# Mutating a minibinder against ribosome-binding factor A

The target is bacterial ribosome-binding factor A.

Target sequence: MKHPKTKRARRVGVEIQKILADRIRELIRAKFSDVIVSVPEVRLSDDLGTAEIYVSVFGIDDPKPVHLEIKRNIKQMRSEVAAALRIRKLPEFRFVWDDTMERADRIEKLLIQLNDPPPPHTEDPSDPA

Starting binder sequence: GPPPLTEEERAENRRAFSAAVDRVAEQATPKERAILEALRELVLEKMGEPSPDPRSPEYFWQLFKDIFLEILRRQGYPEEEVERHREIFEEARQ

Predicted structure:
């Protein structure tokens, strides 16, 4: 879905992003240890019919359980957004599991360096620095 | 979809991002600054890549913030201190 062209669609998308970012973070923190979840962007179609919700997950080898937990709560999240925005026609939510920054190796190395200089983790040392 | 960003537009976005990171760093400890600098490099690399579907500057800022705050949690920061840093990010945002 392309970037929204109207000012209204951009503003509503930003408002949805703020609500969902907080709710998804709270949801995932309650259920998963050491998982980073971010909702960096919501793209709302110009007719306000569809919201693509970009979600990035780090800190877990298989993110599918996190994706499923988010999906399980979609009805409650839609209700919260509808109440906060006071709109009659709530857009259809479509989650996009975004991997734009998915270089787990580089982010994982950063986390290991901050905790313990000799990293025991990776089997394949593609970047020994 | 929207047209791809020009090289000049990408450079402007990277400068604005770096300026906001500098504002966060003004209130950071030396250890926190080291983390911010390492993350800055990773995000700037991604922001500099041409894309037919570019992410917004707000996308990169939110992602940078969320990763940094989680790194602080892993370093043992209590949630009160993590929240204080979140507020600093919000104040630094442009």
């Amino acid at each position: 879905m392309k970037h929204p062209k109207t000012k209204r669609a951009r503003r509503v998308g930003v408002e949805i992003q703020k609500i969902l970012a907080d709710r998804i973070r709270e949801l995932i923190r309650a259920k998963f240890s050491d998982v980073i979840v971010s909702v960096p962007e919501v793209r709302l179609s110009d007719d306000l019919g569809t919201a693509e919700i970009y979600v990035s997950v780090f800190g877990i080898d298989d993110p599918k359980p996190v994706h499923l937990e988010i999906k399980r709560n979609i009805k409650q999240m839609r209700s919260e957004v509808a109440a906060a925005l006071r709109i009659r026609k709530l857009p259809e939510f479509r989650f996009v599991w975004d991997d734009t920054m998915e270089r787990a190796d580089r982010i994982e190395k950063l986390l290991i360096q901050l905790n313990d200089p000799p990293p025991p983790h990776t089997e394949d040392p593609s970047d020994p620095a | 979809g929207p047209p791809p960003l020009t090289e000049e537009e990408r450079a402007e976005n990277r400068r604005a991002f770096s300026a906001a990171v500098d504002r966060v760093a003004e209130q950071a400890t030396p250890k926190e600054r080291a983390i911010l600098e390492a993350l800055r490099e990773l995000v700037l690399e991604k922001m500099g890549e041409p894309s037919p579907d570019p992410r917004s500057p707000e996308y990169f800022w939110q992602l940078f913030k969320d990763i940094f705050l989680e790194i602080l949690r892993r370093q043992g920061y209590p949630e009160e201190e993590v929240e204080r840093h979140r507020e600093i990010f919000e104040e630094a945002r442009q």

Every structure and outcome here is computed, so each verdict reflects a prediction and not an experiment.

## 1. L63R+E79Q

Q: In the starting binder, our first baseline, L63 in helix 3 rests on target F58, and E79 in helix 4 forms a salt bridge with target R29. Does L63R+E79Q weaken or strengthen the predicted grip?

A: It weakens it greatly, leaving no reliable model of the complex. Putting a charge against an aromatic patch and removing a salt bridge could both be costly, and this mutant cannot separate them.

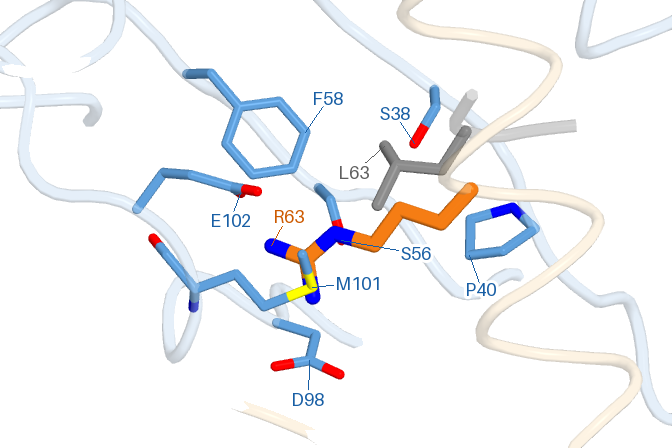
L63R near target P40, F58 and M101, with the old side chain in gray, the new one in orange and target residues in blue. Throughout, dashed lines are the polar contacts of just the one model drawn; the description keeps to bonds found in a majority of the models.

## 2. A38Y+R74F

Q: Binder A38 in helix 2 lies against target L110, while R74 in helix 3 hydrogen-bonds to the backbone of target D34. Say we engineer in A38Y+R74F: gain, loss or no real change in predicted binding?

A: A large loss, again without a trustworthy binding arrangement. Either ring may be too bulky for its site, but neither can be blamed individually.

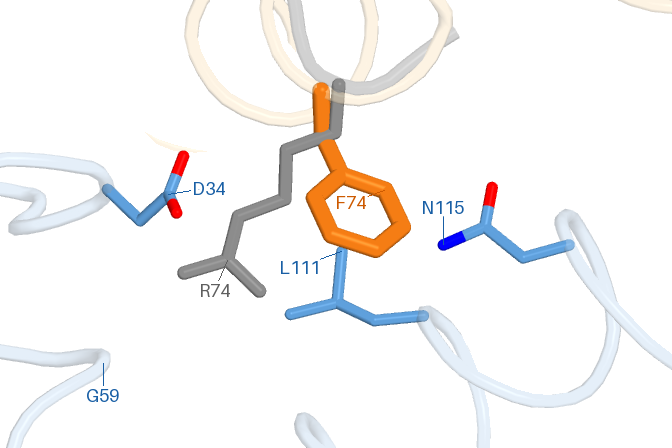
R74F near target D34, L111 and N115, with the mutant overlaid on the earlier design's pose.

## 3. L63I

Q: Binder L63 contacts F58 on a target strand. What does L63I do to the modelled interaction?

A: It tightens it, and this mutant becomes the baseline. I63 keeps F58 and also reaches target P40 and M101, while binder E70 gains a salt bridge to target R29. Isoleucine is as hydrophobic as leucine but branches nearer the backbone, a shape that seems to fill this site better.

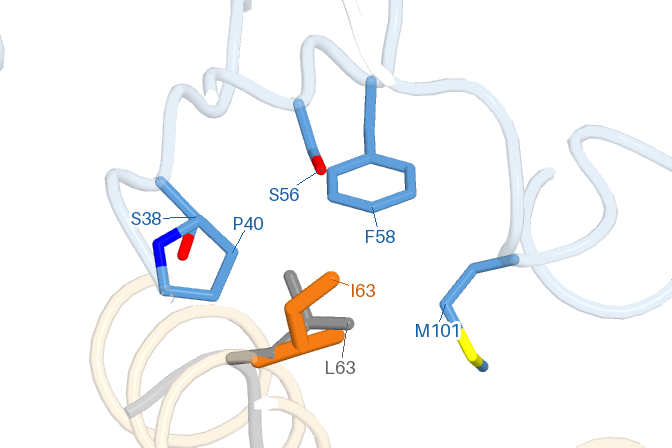
L63I beside target P40, F58 and M101.

## 4. P2E+L42I

Q: Binder P2, in the opening loop, grazes target H3, and L42 in helix 2 meets target M101 and I107. How does P2E+L42I look for binding?

A: Promising: predicted binding improves, and both mutations join the baseline. E2 lies against H3 and hydrogen-bonds to its backbone, while I42 keeps I107 and exchanges M101 for target R106. Binder K46 also gains a hydrogen bond to the backbone of target T100. Either mutation could be responsible.

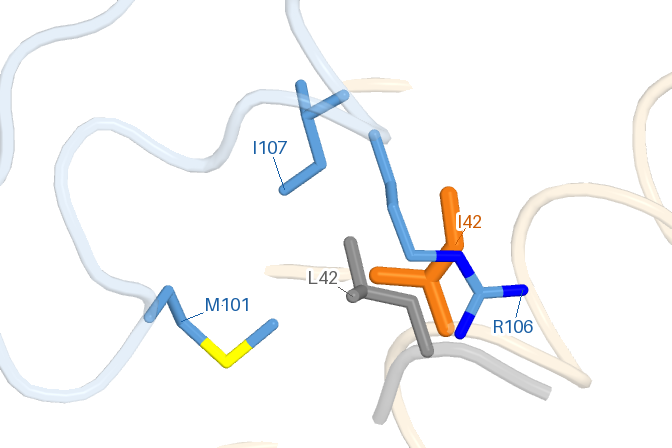
L42I beside target M101, R106 and I107.

## 5. Q27G+R74M

Q: Binder Q27 in helix 1 has no lasting target contact, whereas R74 touches target I36 and D34, hydrogen-bonding to the latter's backbone. Does Q27G+R74M weaken or strengthen the computed grip?

A: It strengthens it, and both mutations enter the baseline. G27 stays clear of the target, M74 keeps only I36, and binder R73 settles against target R29. A flexible, uncharged chain may suit the hydrophobic I36, though an indirect effect of the glycine cannot be excluded.

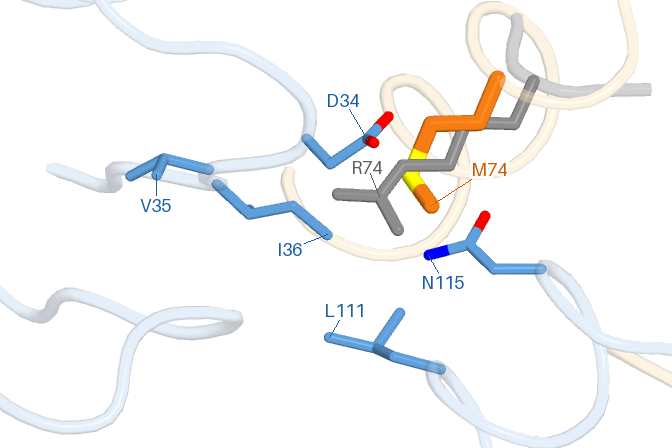
R74M near target D34, V35 and I36.

## 6. R55L+E58P

Q: Binder R55, in the loop before helix 3, forms a salt bridge with target D98, hydrogen-bonds to T100 and leans on Y54, despite the like charge of target R43 nearby. Binder E58 in helix 3 skims target P40. With R55L+E58P, is the prediction a gain, a loss or no real change?

A: A loss, so the baseline stands. L55 retains only a nonbonding touch with T100, and P58 makes no lasting contact. Losing arginine's polar bonds is a plausible cause, although the proline may contribute.

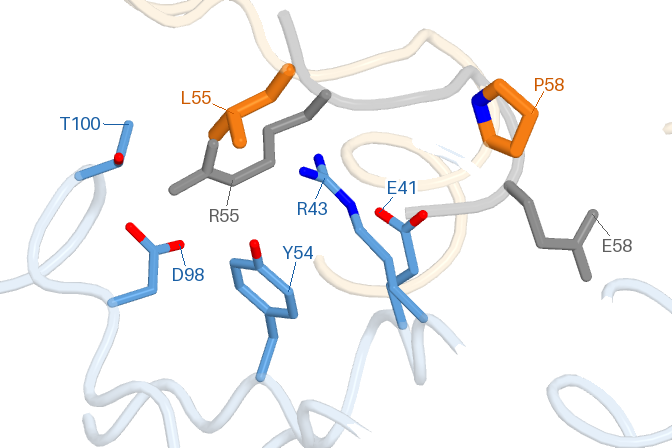
R55L and E58P near target Y54, D98 and T100.

## 7. R73T

Q: Binder R73 in helix 3 lies along target R29, close to its positive charge and that of target R25. What does R73T do to the predicted interaction?

A: Nothing notable; the interaction holds and the baseline is kept. T73 only brushes R29. Relief from repulsion may offset the lost contact, or this position may simply matter little.

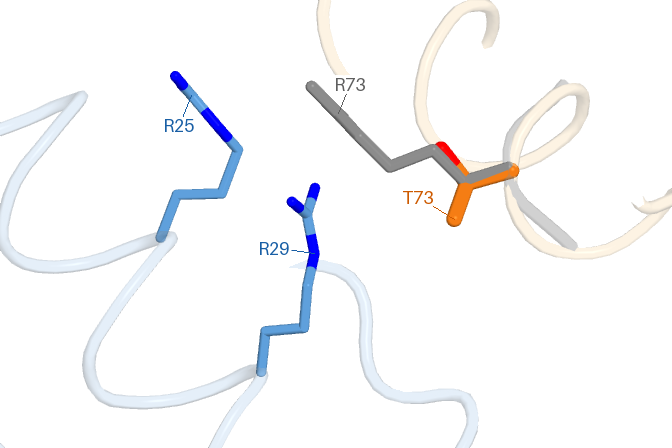
R73T near target R25 and R29.

## 8. V43F

Q: Binder V43 in helix 2 makes only glancing contact with target M101. How does V43F look for binding?

A: Unremarkable, with predicted binding about the same, so it is not adopted. The ring reaches target M101 and I107, but binder P54 loses its backbone hydrogen bond to target H3, and binder R55 leaves target Y54. The added hydrophobic contact may be cancelled by these losses in the loop.

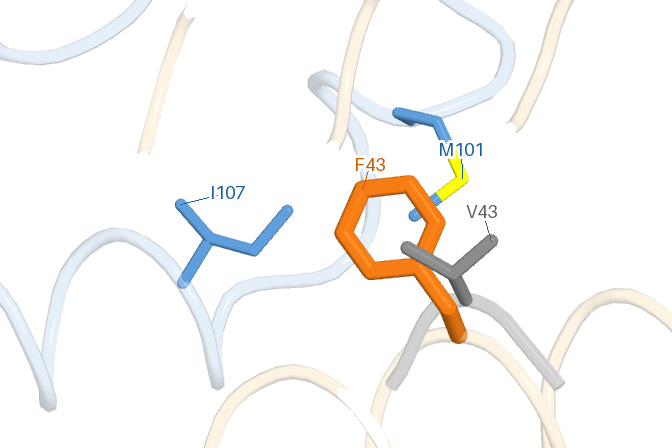
V43F beside target M101 and I107.

## 9. R55E+D66V

Q: Binder R55 bonds with target D98 and T100, and D66 in helix 3 hydrogen-bonds to target S38. Does R55E+D66V weaken or strengthen the modelled grip?

A: It weakens it sharply. E55 has no stable contact, V66 touches S38 without the hydrogen bond, and the binder shifts, with A38 and L39 leaving target L110. Glutamate would be expected to repel D98, but the lost bond to S38 could share the blame.

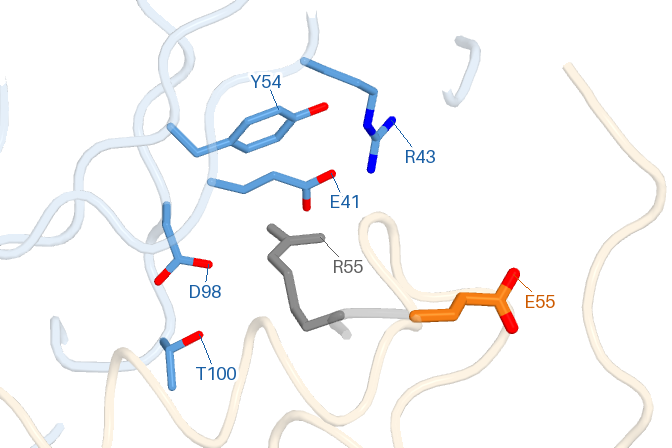
R55E near target R43, D98 and T100.

## 10. P54W+R73M

Q: Binder P54, in the loop, makes a backbone hydrogen bond to target H3, and R73 adjoins target R29. Say we introduce P54W+R73M: gain, loss or no real change in computed binding?

A: No real change, and neither is kept. W54 rests against H3 and makes a backbone hydrogen bond to target R43, while M73 hardly reaches R29. The binder repositions, with A34 replacing A38 and L39 against target L110, so it appears to trade contacts for no net benefit.

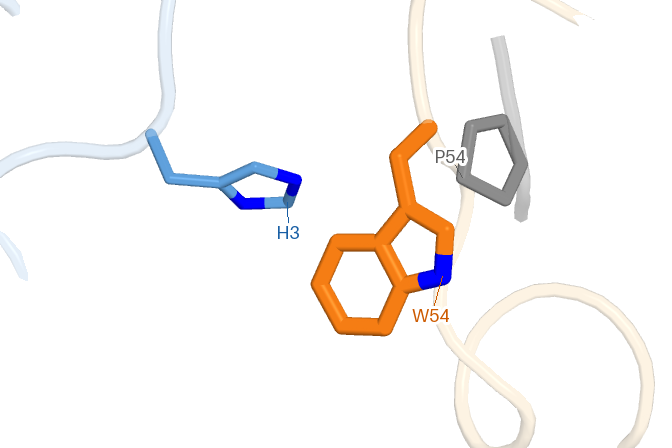
P54W beside target H3.

## 11. R55I

Q: Binder R55 engages target Y54, D98 and T100 while sitting near target R43. What does R55I alone do to the predicted interaction?

A: It loosens it severely. I55 finds no steady partner, and neighbouring P54 loses its hydrogen bond to target H3. This single mutation suggests that arginine's reach and polar bonds outweigh any repulsion from R43, consistent with the leucine and glutamate mutants.

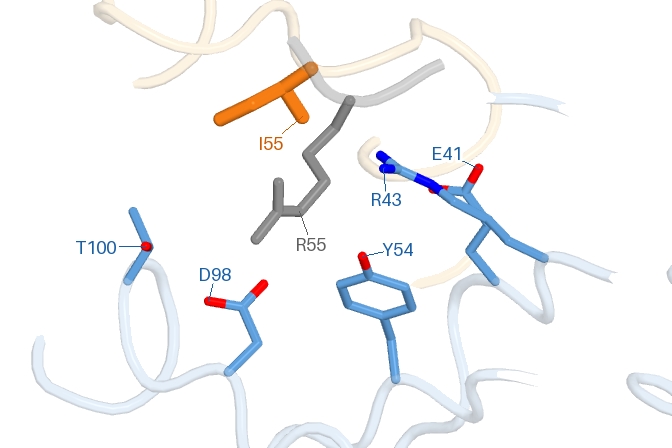
R55I near target Y54, D98 and T100.

## 12. L39V

Q: Binder L39 in helix 2 presses against L110 on a target helix. How does L39V look for binding?

A: Poor; predicted binding deteriorates. V39 scarcely reaches L110, and salt bridges from binder E41 to target R106 and from binder D53 to target R43 disappear. Leucine's extra length probably helps seat the helix, with effects beyond its own contact.

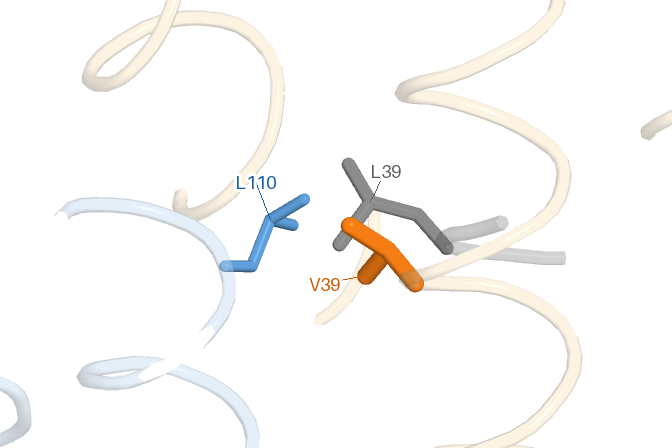
L39V beside target L110.

## 13. I67K+E70R

Q: In binder helix 3, I67 nestles among target I36, F58 and I107, and E70 touches I36. Does I67K+E70R weaken or strengthen the predicted grip?

A: It weakens it greatly. K67 keeps only F58, R70 still meets I36, and binder E41 and E45 lose their salt bridges to target R106. A charge in the hydrophobic cluster is a likely problem, though E70R is not tested separately.

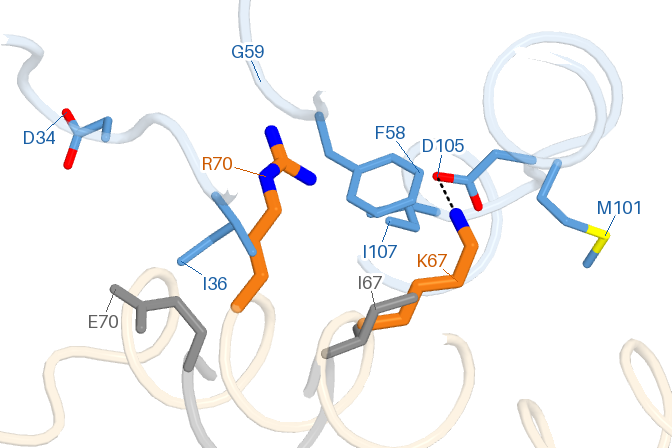
I67K and E70R near target I36, F58 and I107.

## 14. I67F+M74L

Q: Binder I67 contacts target I36, F58 and I107, and M74 also meets I36. Would I67F+M74L bring a gain, a loss or no real change in modelled binding?

A: No real change, so the baseline stays. F67 gives up I107 but spans target I36, S38, S56, F58 and M101, while L74 keeps I36. The binder shifts and helix 2 rearranges its contacts. These hydrophobic replacements appear tolerated together, but more contacts need not mean a better fit.

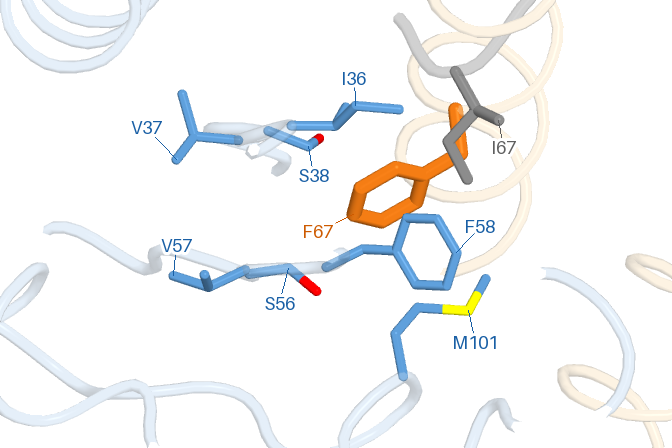
I67F among target I36, S38, S56, F58 and M101.

## 15. I63T+I67W

Q: Binder I63 sits against target P40 and M101, a helical turn from I67 in its cluster of target I36, F58 and I107. What does I63T+I67W do to the computed interaction?

A: It loosens it drastically. T63 only skims target S38, P40 and M101, and W67 exchanges I107 for M101. Binder I71 also loses target L114. Threonine may be too small and polar, tryptophan too large, or both.

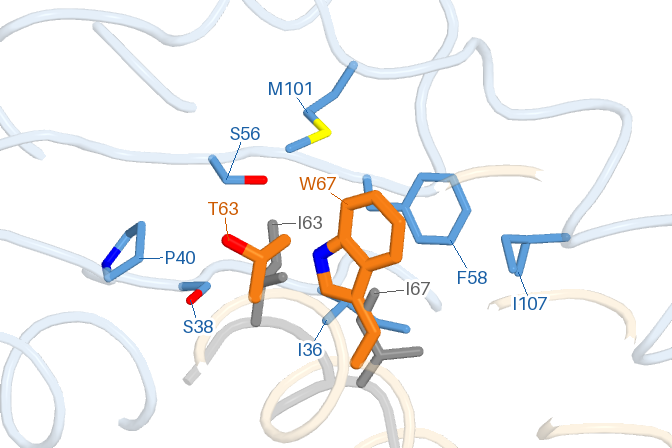
I63T and I67W near target I36, P40, F58 and M101.

## 16. I63V

Q: Binder I63 spans target P40 and M101. How does I63V look for binding?

A: Poor; predicted binding declines. V63 holds P40 but no longer reaches M101. Valine has the same branching with one carbon fewer, and leucine also trailed isoleucine, so this site seems to need both the shape and the length.

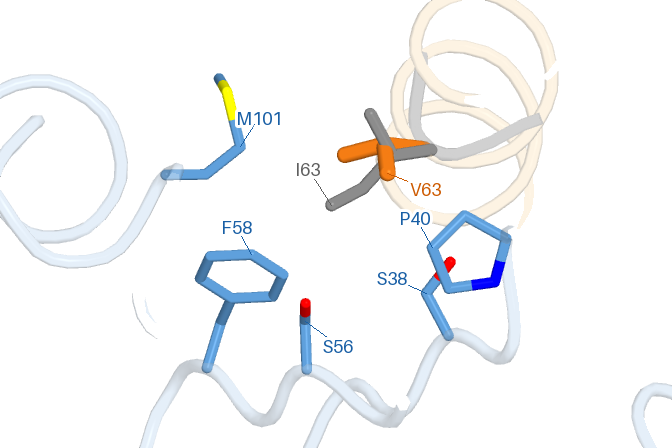
I63V near target P40, F58 and M101.

## 17. E41D

Q: Binder E41 in helix 2 forms a salt bridge with target R106. Does E41D weaken or strengthen the predicted grip?

A: Neither; the grip is essentially unchanged, and E41 stays. The shorter D41 only grazes R106, while binder K46 gains a salt bridge to target E102. The original bridge may be dispensable because of that compensation, or because binder E45 also pairs with R106.

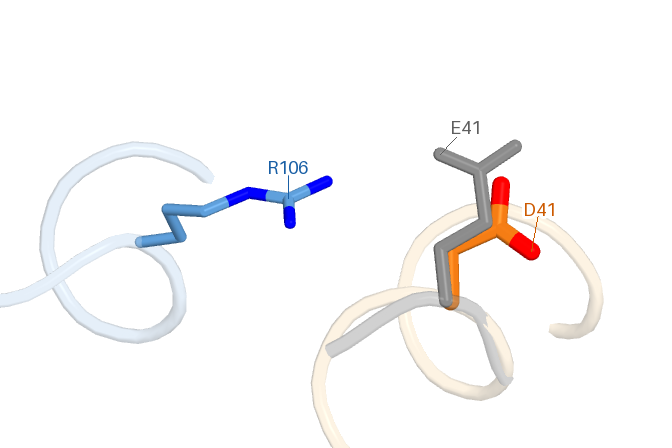
E41D beside target R106.

## 18. I42L+E70S

Q: Binder I42 touches target R106 and I107, and E70 lies against target I36. With I42L+E70S, is the modelled result a gain, a loss or no real change?

A: No real change, and the baseline is retained. L42 meets target M101, A104 and I107, and S70 still touches I36. Unless the effects cancel, position 42 accepts either isomer and position 70 needs no negative charge. That is further reason not to credit L42I alone for mutant 4.

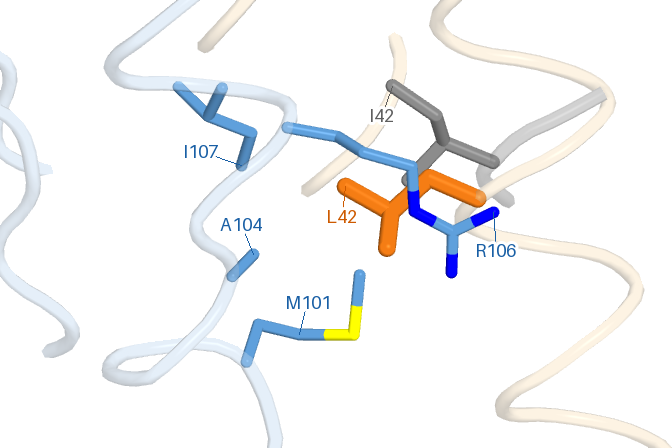
I42L near target M101, A104, R106 and I107.

## 19. F60M+I67Q

Q: In binder helix 3, F60 rests on target M101, and I67 contacts target I36, F58 and I107. What does F60M+I67Q do to the predicted interaction?

A: It loosens it greatly. M60 makes only faint contact with M101, Q67 keeps just F58, and the binder's loop loses bonds to target H3, R43 and T100. As with lysine, a polar residue at 67 appears ill suited to the cluster, though F60M may also contribute.

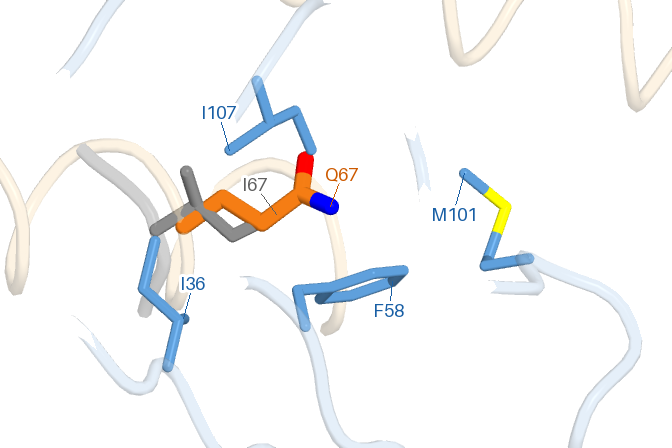
I67Q near target I36, F58, M101 and I107.

## What this target wants from a binder

The best design is mutant 5, which carries P2E+Q27G+L42I+L63I+R74M. It has a confidently modelled interface and is predicted to bind far better than the starting binder.

Final binder sequence: GEPPLTEEERAENRRAFSAAVDRVAEGATPKERAILEALREIVLEKMGEPSPDPRSPEYFWQIFKDIFLEILRMQGYPEEEVERHREIFEEARQ

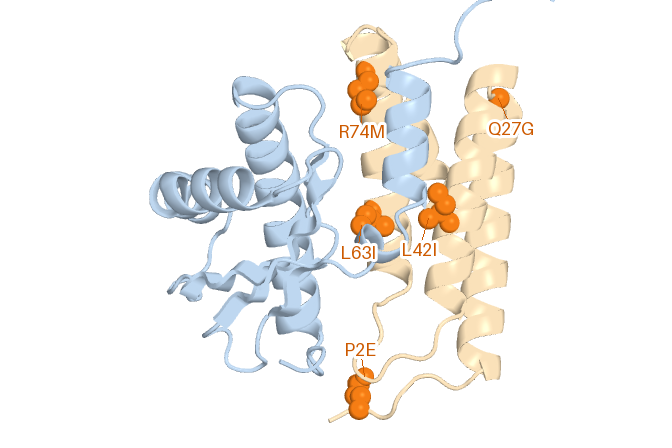
The final complex, with the target in pale blue, the binder in pale orange and side chains that differ from the start as orange spheres.

The predictions favor well-fitted hydrophobic side chains along binder helices 2 and 3. Single mutations support isoleucine at 63, against target P40 and M101, and leucine at 39, against target L110. Paired mutations suggest isoleucine or phenylalanine at 67, facing target I36 and F58, isoleucine or leucine at 42, beside target I107, and methionine or leucine at 74, on target I36.

Among polar contacts, the predictions most clearly favor arginine at binder position 55, bonded to target D98 and T100. The best design also keeps binder D53 with target R43, D66 with target S38, and E41 and E45 with target R106, although shortening E41 is tolerated. Binder positions 43 and 73 appear more forgiving.

The predictions argue against replacing R55 or trimming 39 or 63 to valine. Less certainly, since the evidence comes from paired mutations, they disfavor charged or polar residues at 63 and 67, tryptophan at 67, and aromatic rings at 38 and 74 together.